# Redesigning a minibinder against an Adlercreutzia flavodoxin-domain protein

The target was a flavodoxin domain-containing protein, possibly a single domain of it, from an unclassified Adlercreutzia. Its binding site comprised a largely hydrophobic helical face and a neighbouring region of strands and loops. All structures and binding effects described here were computed rather than measured.

Target sequence: MGTIVIYSSNTGFTEQYALELSERLSCPCVSLKKLGKAELGAYDRIIFGGWVMGNAIMGLDKLRDIATPDAVFAVGCTPPFEEVVASIREQNKLADTPLFYLEGGLRLDKLGLPQRMILKAVKKSTAKKSDRDRQGDFMVEMLGTSFDHSDKAQLEPLAEYAGTWN

Starting binder, 87 residues: SDEEAELVRARLIKLFQEAGLSDDEAAKVIETAVRVFVAERNGDDEASFDFDFGDDDGDDEDMAEFLIGFAEFLVRQDGDYSNFSFD

Here is the predicted structure of the unmutated complex.
């Protein structure tokens, strides 16, 4: 029995991390959208990776309908501020499940018009707040630009953790 | 629910208006997001959505997931977007 990496991705940052992780662990990697229910019975360890919206890890609740992950990684566009990571853990009710936060980015050229309009509106709304924290300051500065803060080295703690399963 | 759908609509209108986005494209985005959210909440797996916003076509499943996720975020939040994040 082995490990499987399951992911839900929008503009590819989560997918890129999932593929790299599965290569390091020599295990299969499957998009949540293509996952067959019977397929999971072959594995004793599940790693789920999803991107973050409003602290929710997209796809996690859907996976939970059919399996419980043994580790979760979350891809967000901000630095791993302690309060952000804590909020993600709490929102997603992770309890004792390990959470690994990975920095992604923003690929404006891969977004459709609805997404770009929403991003523009969110940036402007955040800019008007007088009590911004450092996450809000980052968002005001960086939303509206394309950037890539991903770094495969960020997978090392997760890969080490999963390595203990053998 | 009808109450959550109207909440999503009201909060999207407010968000877009405060950003100066009140043209026909903004209205189309708002209505599309509300329709996708309502279909998801009603369990309508056979619902079909038109995501043609000109030449900026994305994957329809990815767009629906985004709009549902943002609508659900709007139900939870009252104008505080400082914890919004993105892949």
């Amino acid at each position: 029995m082995g490990t499987i990496v399951i992911y839900s991705s929008n503009t590819g940052f989560t997918e890129q991390y999932a593929l790299e992780l599965s290569e390091r662990l020599s295990c299969p990697c499957v998009s949540l959208k293509k996952l067959g229910k019977a397929e999971l019975g072959a594995y004793d360890r599940i790693i789920f990776g999803g991107w973050v919206m409003g602290n929710a890890i997209m796809g996690l609740d859907k996976l939970r309908d059919i399996a419980t992950p043994d580790a979760v990684f979350a891809v967000g566009c901000t630095p791993p501020f302690e309060e952000v990571v804590a909020s993600i853990r709490e929102q997603n009710k992770l309890a004792d499940t390990p959470l690994f936060y990975l920095e992604g980015g923003l690929r404006l050229d891969k977004l459709g018009l609805p997404q770009r309009m929403i991003l523009k509106a969110v940036k402007k709304s955040t800019a008007k707040k007088s009590d911004r924290d450092r996450q809000g300051d980052f968002m005001v500065e960086m939303l509206g630009t394309s950037f890539d803060h991903s770094d495969k080295a960020q997978l090392e703690p997760l890969a080490e953790y999963a390595g203990t399963w053998n | 629910s009808d109450e959550e759908a109207e909440l999503v609509r009201a909060r999207l209108i407010k968000l877009f208006q405060e950003a100066g986005l009140s043209d026909d494209e903004a209205a189309k985005v708002i209505e599309t997001a509300v329709r996708v959210f309502v279909a998801e909440r009603n369990g309508d797996d056979e619902a079909s959505f038109d995501f043609d916003f000109g030449d900026d076509d994305g994957d329809d499943e990815d767009m629906a997931e985004f709009l549902i996720g943002f609508a659900e975020f709007l139900v939870r939040q009252d104008g505080d977007y400082s914890n919004f994040s993105f892949d």

The binder's three helices gathered around the target helix bearing Met117, Ile118 and Val122, while its C-terminal tail reached target Trp51, Val52 and Met53. Each step made replacements in the working design, the best binder so far, and was compared with it.

## Step 1: Phe53 to Tyr and Phe86 to Tyr

Predicted affinity was essentially unchanged. Loop residue Tyr53 still lay against target Leu113 and Pro114. In the tail, Tyr86 kept its leucine neighbours and hydrogen-bonded to target Asn10, while its backbone partner switched from Val52 to Cys77. Both sites apparently accommodated a hydroxyl. The starting binder remained the working design.

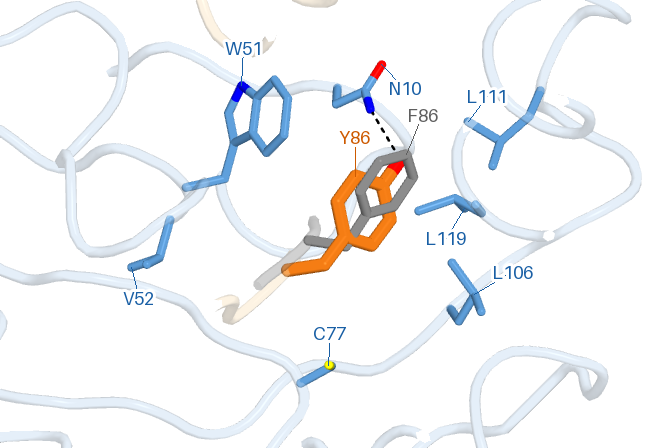
Phe86 to Tyr near target Asn10, Trp51 and Leu106, with the old side chain gray, the new one orange and target residues blue. The close-ups each come from a single predicted structure, whose polar contacts are dashed; the text counts only contacts that most of the models share.

## Step 2: Glu65 to Ile and Asp87 to Ser

This pair was expected neither to help nor to hurt. In helix 3, Ile65 gave up glutamate's bonds to target Ser8 and Lys33. Terminal Ser87 traded several of aspartate's hydrogen bonds for contacts with target Val75 to Cys77 and Gly105. The original polar bonds seemed replaceable, but the pair was not kept.

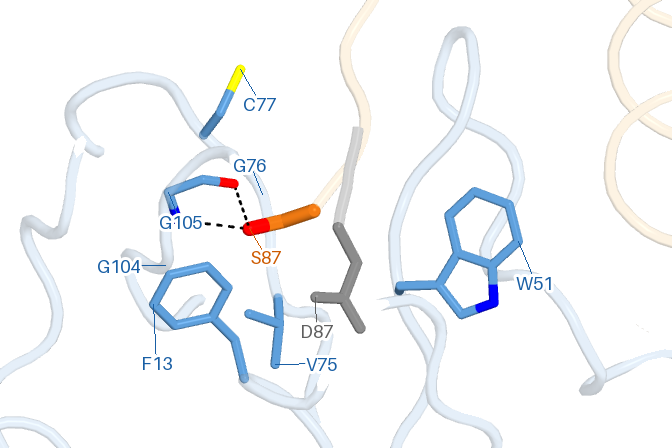
Asp87 to Ser beside target Val75, Gly76, Cys77 and Gly105.

## Step 3: Leu21 to Val, Phe66 to Tyr and Leu67 to Tyr

Predicted affinity decreased sharply, and the variant was dropped. The shorter loop residue Val21 only grazed target Met117. In helix 3, Tyr66 hydrogen-bonded to target Asn10 but left Met53 and Ile118, while Tyr67 leaned on Pro114. Lost hydrophobic packing or crowding by the tyrosines could have been responsible.

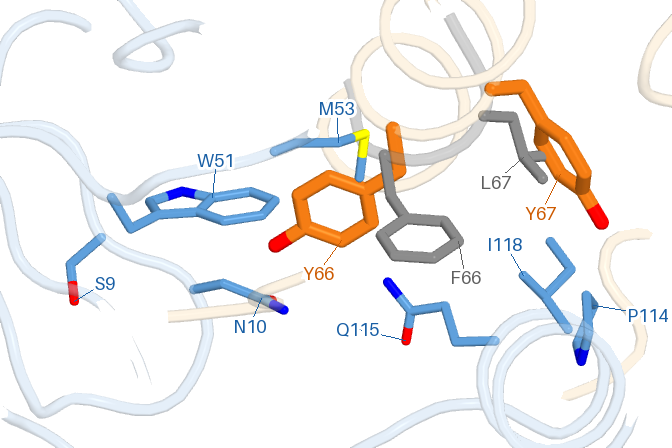
Phe66 to Tyr and Leu67 to Tyr among target Asn10, Trp51, Pro114 and Ile118.

## Step 4: Leu15 to Lys and Glu65 to Gly

These replacements were expected to hurt greatly and were discarded; the binder could not be placed reliably. Lysine put a charge where helix 1 had met target Ala121 and Val122, and glycine may have destabilised helix 3. Since Ile65 had been tolerated, losing glutamate's bonds was an unlikely explanation by itself.

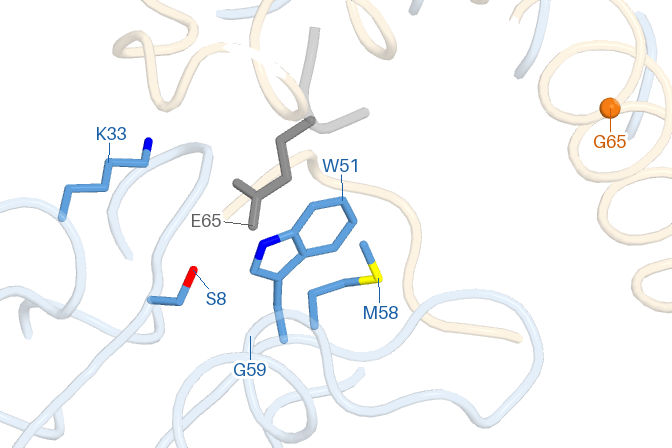
Glu65 to Gly, laid onto the earlier pose, near target Ser8, Lys33 and Trp51.

## Step 5: Asp56 to Glu and Phe73 to Leu

The pair left predicted affinity about level and was not adopted. Loop residue Glu56 lost the salt bridge to target Arg116, suggesting that this link was dispensable. Leu73 in helix 3 covered target Gly54, as the aromatic ring had.

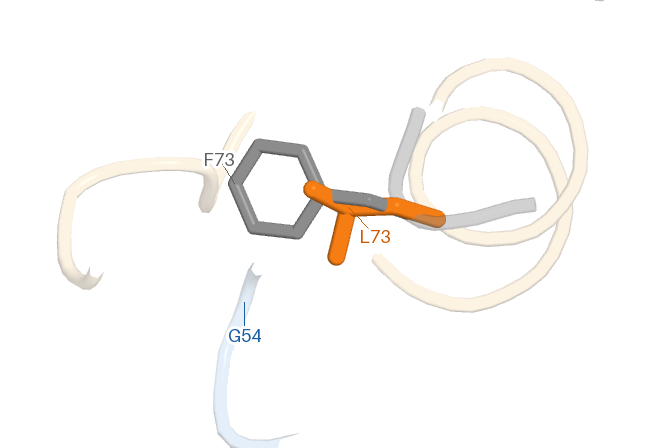
Phe73 to Leu against target Gly54.

## Step 6: Phe66 to Met and Phe70 to Val

Little change in affinity was predicted, so the working design stood. Met66 kept target Trp51 and Gln115 but exchanged Met53 and Ile118 for Asn10 and Leu111. Val70 retained target Met53 and Ile118 but fell short of Val122. This face of helix 3 apparently accepted nonaromatic hydrophobes, and separating residue 66 from Ile118 could not alone explain step 3.

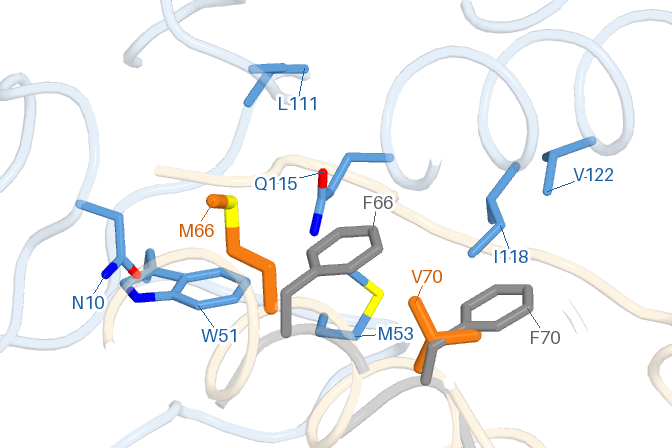
Phe66 to Met and Phe70 to Val around target Trp51, Met53 and Ile118.

## Step 7: Glu65 to Gln and Phe84 to Tyr

Predicted affinity again held steady, and neither replacement was retained. Neutral Gln65 hydrogen-bonded to target Ser8 and Trp51, while binder Glu61 took over the salt bridge to target Lys33, perhaps compensating. In the tail, Tyr84 kept target Val122 and Met139 but lost Met53.

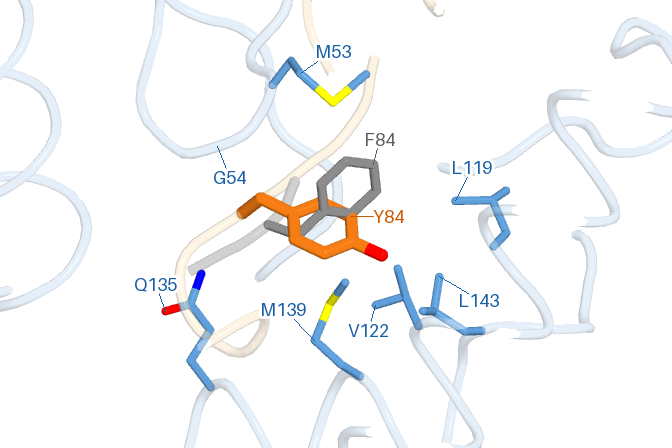
Phe84 to Tyr near target Met53, Val122 and Met139.

## Step 8: Asp56 to Ser and Leu67 to Glu

A large decrease in predicted affinity ruled out this pair, for which no dependable binding arrangement emerged. Asp56's salt bridge had already appeared expendable, so suspicion fell on Glu67. Leucine had only skimmed target Pro114 and Ile118, but a charge there may have disturbed that nonpolar surface or the binder's own core.

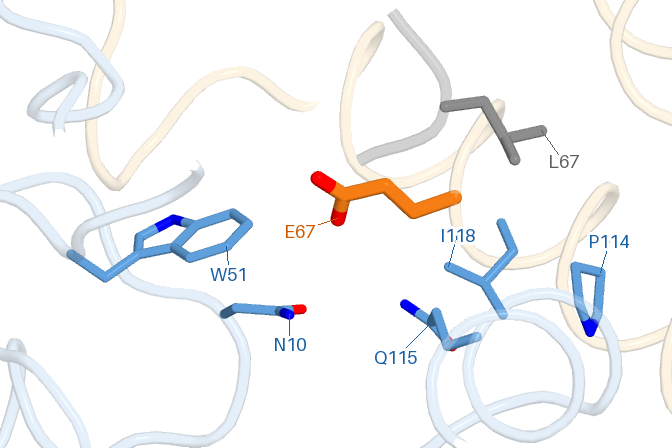
Leu67 to Glu, laid onto the earlier pose, near target Pro114 and Ile118.

## Step 9: Glu18 to Gln, Glu25 to Arg and Phe84 to Arg

The trio was expected to hurt severely and was abandoned, its position on the target uncertain. Glu18 in helix 1 had bonded to target Lys128, Glu25 in helix 2 had touched Leu113, and Phe84 had sat among Met53, Val122 and Met139. Arginine plausibly suited that hydrophobic patch poorly. The added positive charge might also have repelled the target's lysine-rich helix.

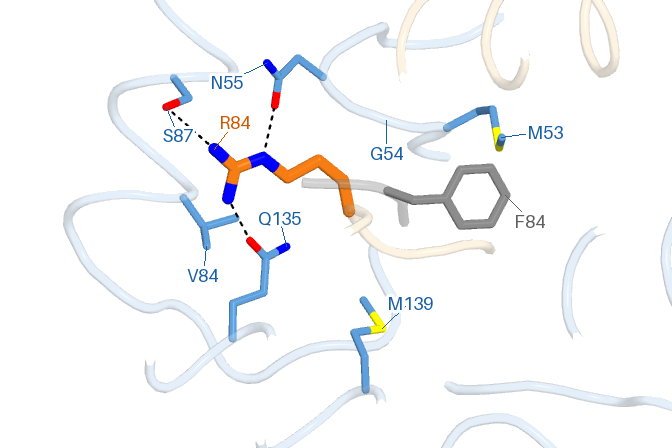
Phe84 to Arg with target Met53, Gly54 and Met139.

## Step 10: Phe53 to Met, Phe84 to Leu and Phe86 to Met

Predicted affinity scarcely moved. Binder Met53 kept target Leu113, Leu84 kept Val122 and Met139, and Met86 settled against target Met53 and Leu119. Despite some lost contacts, hydrophobic character seemed to matter more than aromatic rings. The working design was unchanged.

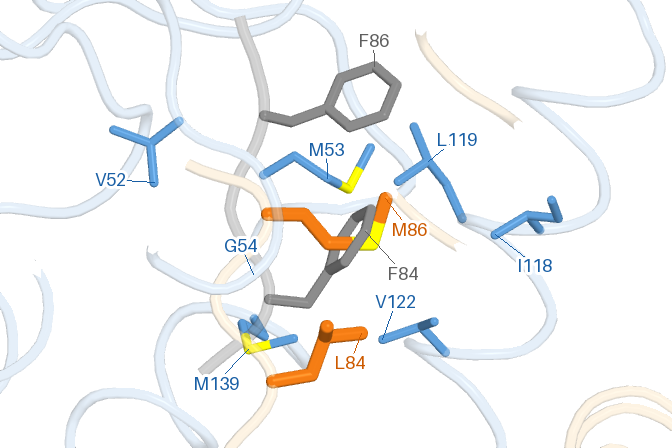
Phe84 to Leu and Phe86 to Met near target Met53, Leu119 and Val122.

## Step 11: Glu25 to Trp, Glu65 to Tyr and Phe70 to Trp

Together these were expected to hurt, and they were set aside. Trp25 gained target Met117, but Tyr65 exchanged Ser8 and Lys33 for a backbone bond to Gly59, and Trp70 lost Val122. Binder Arg76 also disengaged. Smaller residues at 65 and 70 had shed those contacts without penalty, so the added bulk may have displaced helix 3.

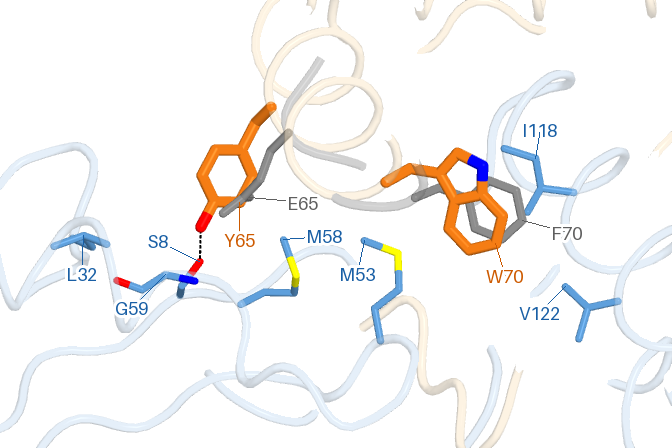
Glu65 to Tyr and Phe70 to Trp with target Met53, Gly59 and Ile118.

## Step 12: Met63 to Ile and Ser85 to Asn

Predicted affinity increased, and this variant became the working design. Ile63 in helix 3 kept target Pro114 but lost Gln115. In the tail, Ser85 had made only glancing contact. Asn85 nestled against target Val52, Gly76 and Thr78, hydrogen-bonded to Tyr101 and the Cys77 backbone, and paired its own backbone with Gly54. Its longer amide side chain plausibly anchored the tail, although Ile63 may have contributed.

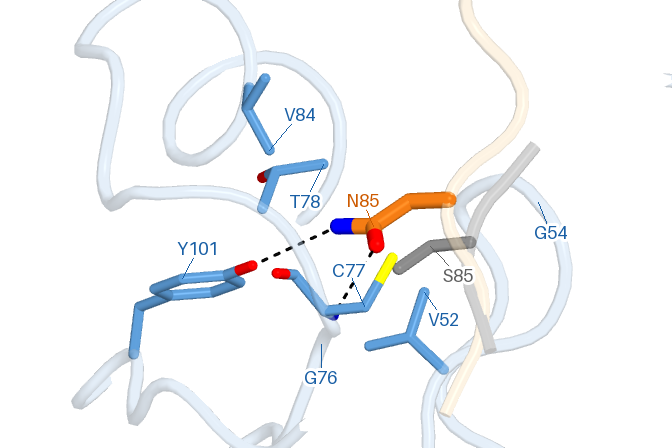
Ser85 to Asn among target Val52, Gly54, Cys77 and Tyr101.

## Step 13: Ala19 to Asp, Phe86 to Trp and Asp87 to Phe

Predicted affinity decreased steeply, although Asp19 in helix 1 formed a salt bridge with target Lys124. Trp86 moved toward target Val122 and Leu143. Phe87 took Phe86's former place against target Trp51 and Leu106, abandoning aspartate's bonds to Asn10, Val52 and Gly105. The larger rings seemed to force the tail out of register. None of the three was kept.

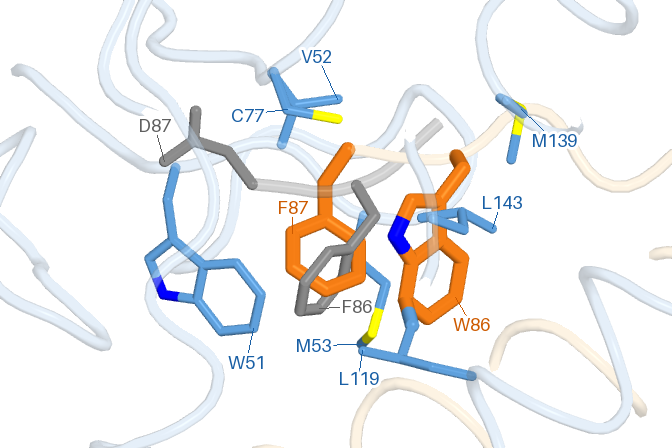
Phe86 to Trp and Asp87 to Phe near target Trp51, Cys77 and Leu119, with the old binder laid onto the new pose.

## Step 14: Phe16 to Leu, Asp57 to Ala and Phe73 to Tyr

This combination was expected to help and became the new working design. Leu16 in helix 1 met target Met117 instead of Ile118 and Ala121, while binder Leu12 took up Ile118. Ala57 removed a loop charge that had hardly engaged the target. Tyr73 stayed on target Gly54, and nearby binder Arg76 gained a hydrogen bond to Gln91. Repacking may have helped, but the contacts singled out no cause.

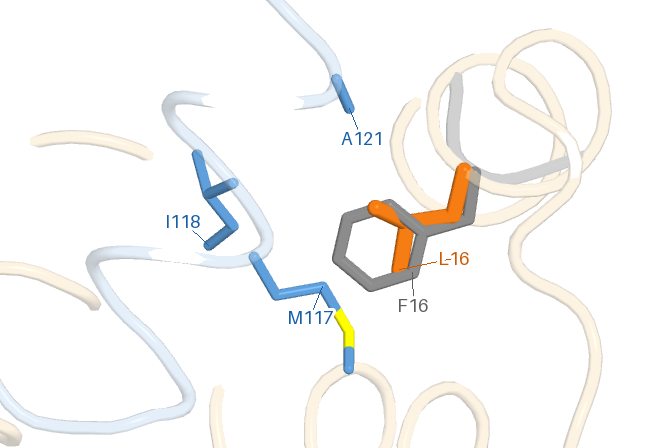
Phe16 to Leu beside target Met117, Ile118 and Ala121.

## Step 15: Glu18 to Asp and Phe86 to Tyr

No appreciable change in affinity was predicted. Asp18 preserved the hydrogen bond to target Lys128, which involved backbone and so presumably tolerated a shorter side chain. Tyr86 again bonded to target Asn10 with no evident benefit. The pair was not carried forward.

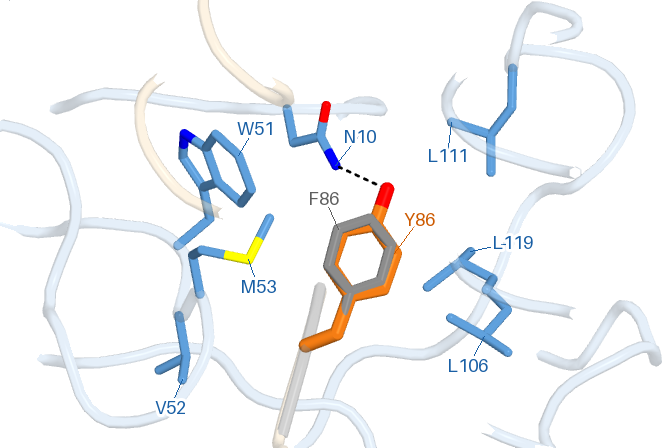
Phe86 to Tyr near target Asn10, Trp51 and Met53.

## Step 16: Leu16 to Phe, Glu40 to Met and Asn85 to Thr

Predicted affinity decreased, and the variant was rejected. Phe16 regained target Ile118 and Ala121, but binder Leu12 lost Ile118. Met40 in helix 2 found no lasting partner. Thr85 kept the backbone pairing with target Gly54 but lost the bonds to Cys77 and Tyr101. This fitted an anchoring role for Asn85 without isolating it.

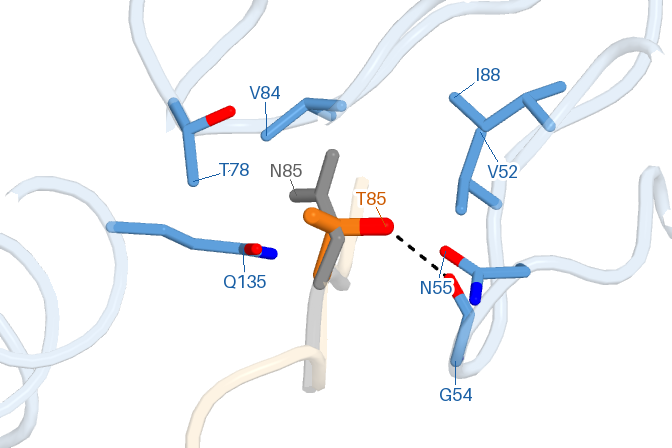
Asn85 to Thr near target Val52, Gly54 and Thr78.

## What the target wanted from a binder

The best design came from step 14, carrying Leu16, Ala57, Ile63, Tyr73 and Asn85. Its interface was confidently modelled, and its predicted affinity exceeded the starting binder's.

Final sequence: SDEEAELVRARLIKLLQEAGLSDDEAAKVIETAVRVFVAERNGDDEASFDFDFGDDAGDDEDIAEFLIGFAEYLVRQDGDYSNFNFD

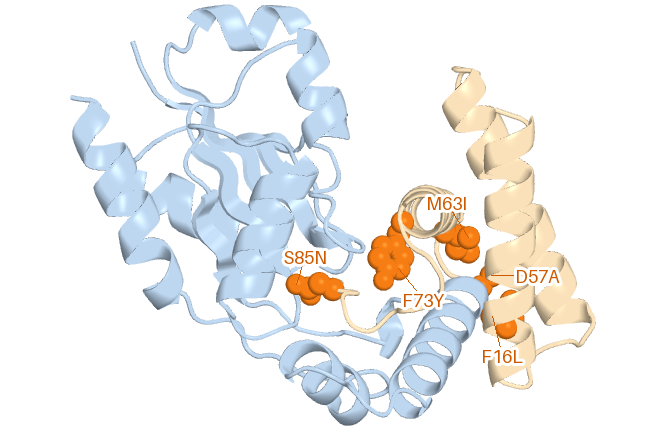
The final complex, with the target pale blue, the binder pale orange and side chains differing from the start as orange spheres.

The predictions favored hydrophobic binder residues at 15, 16, 66 and 70 against the target's Met117 to Val122 face, and at 53 and 63 beside Pro114. In the tail, they favored hydrophobes at 84 and 86 around target Met53 and Leu119, asparagine at 85 bonding to target Cys77 and Tyr101, and a small polar residue at 87. Aromatic rings were often replaceable, and the salt bridges from binder 56 and 65 appeared optional.

The changes to avoid, inferred from combined replacements, were charges at binder 15, 67 and 84, glycine at 65, and bulkier rings crowded into the 65 to 70 stretch of helix 3 or the last two positions of the tail.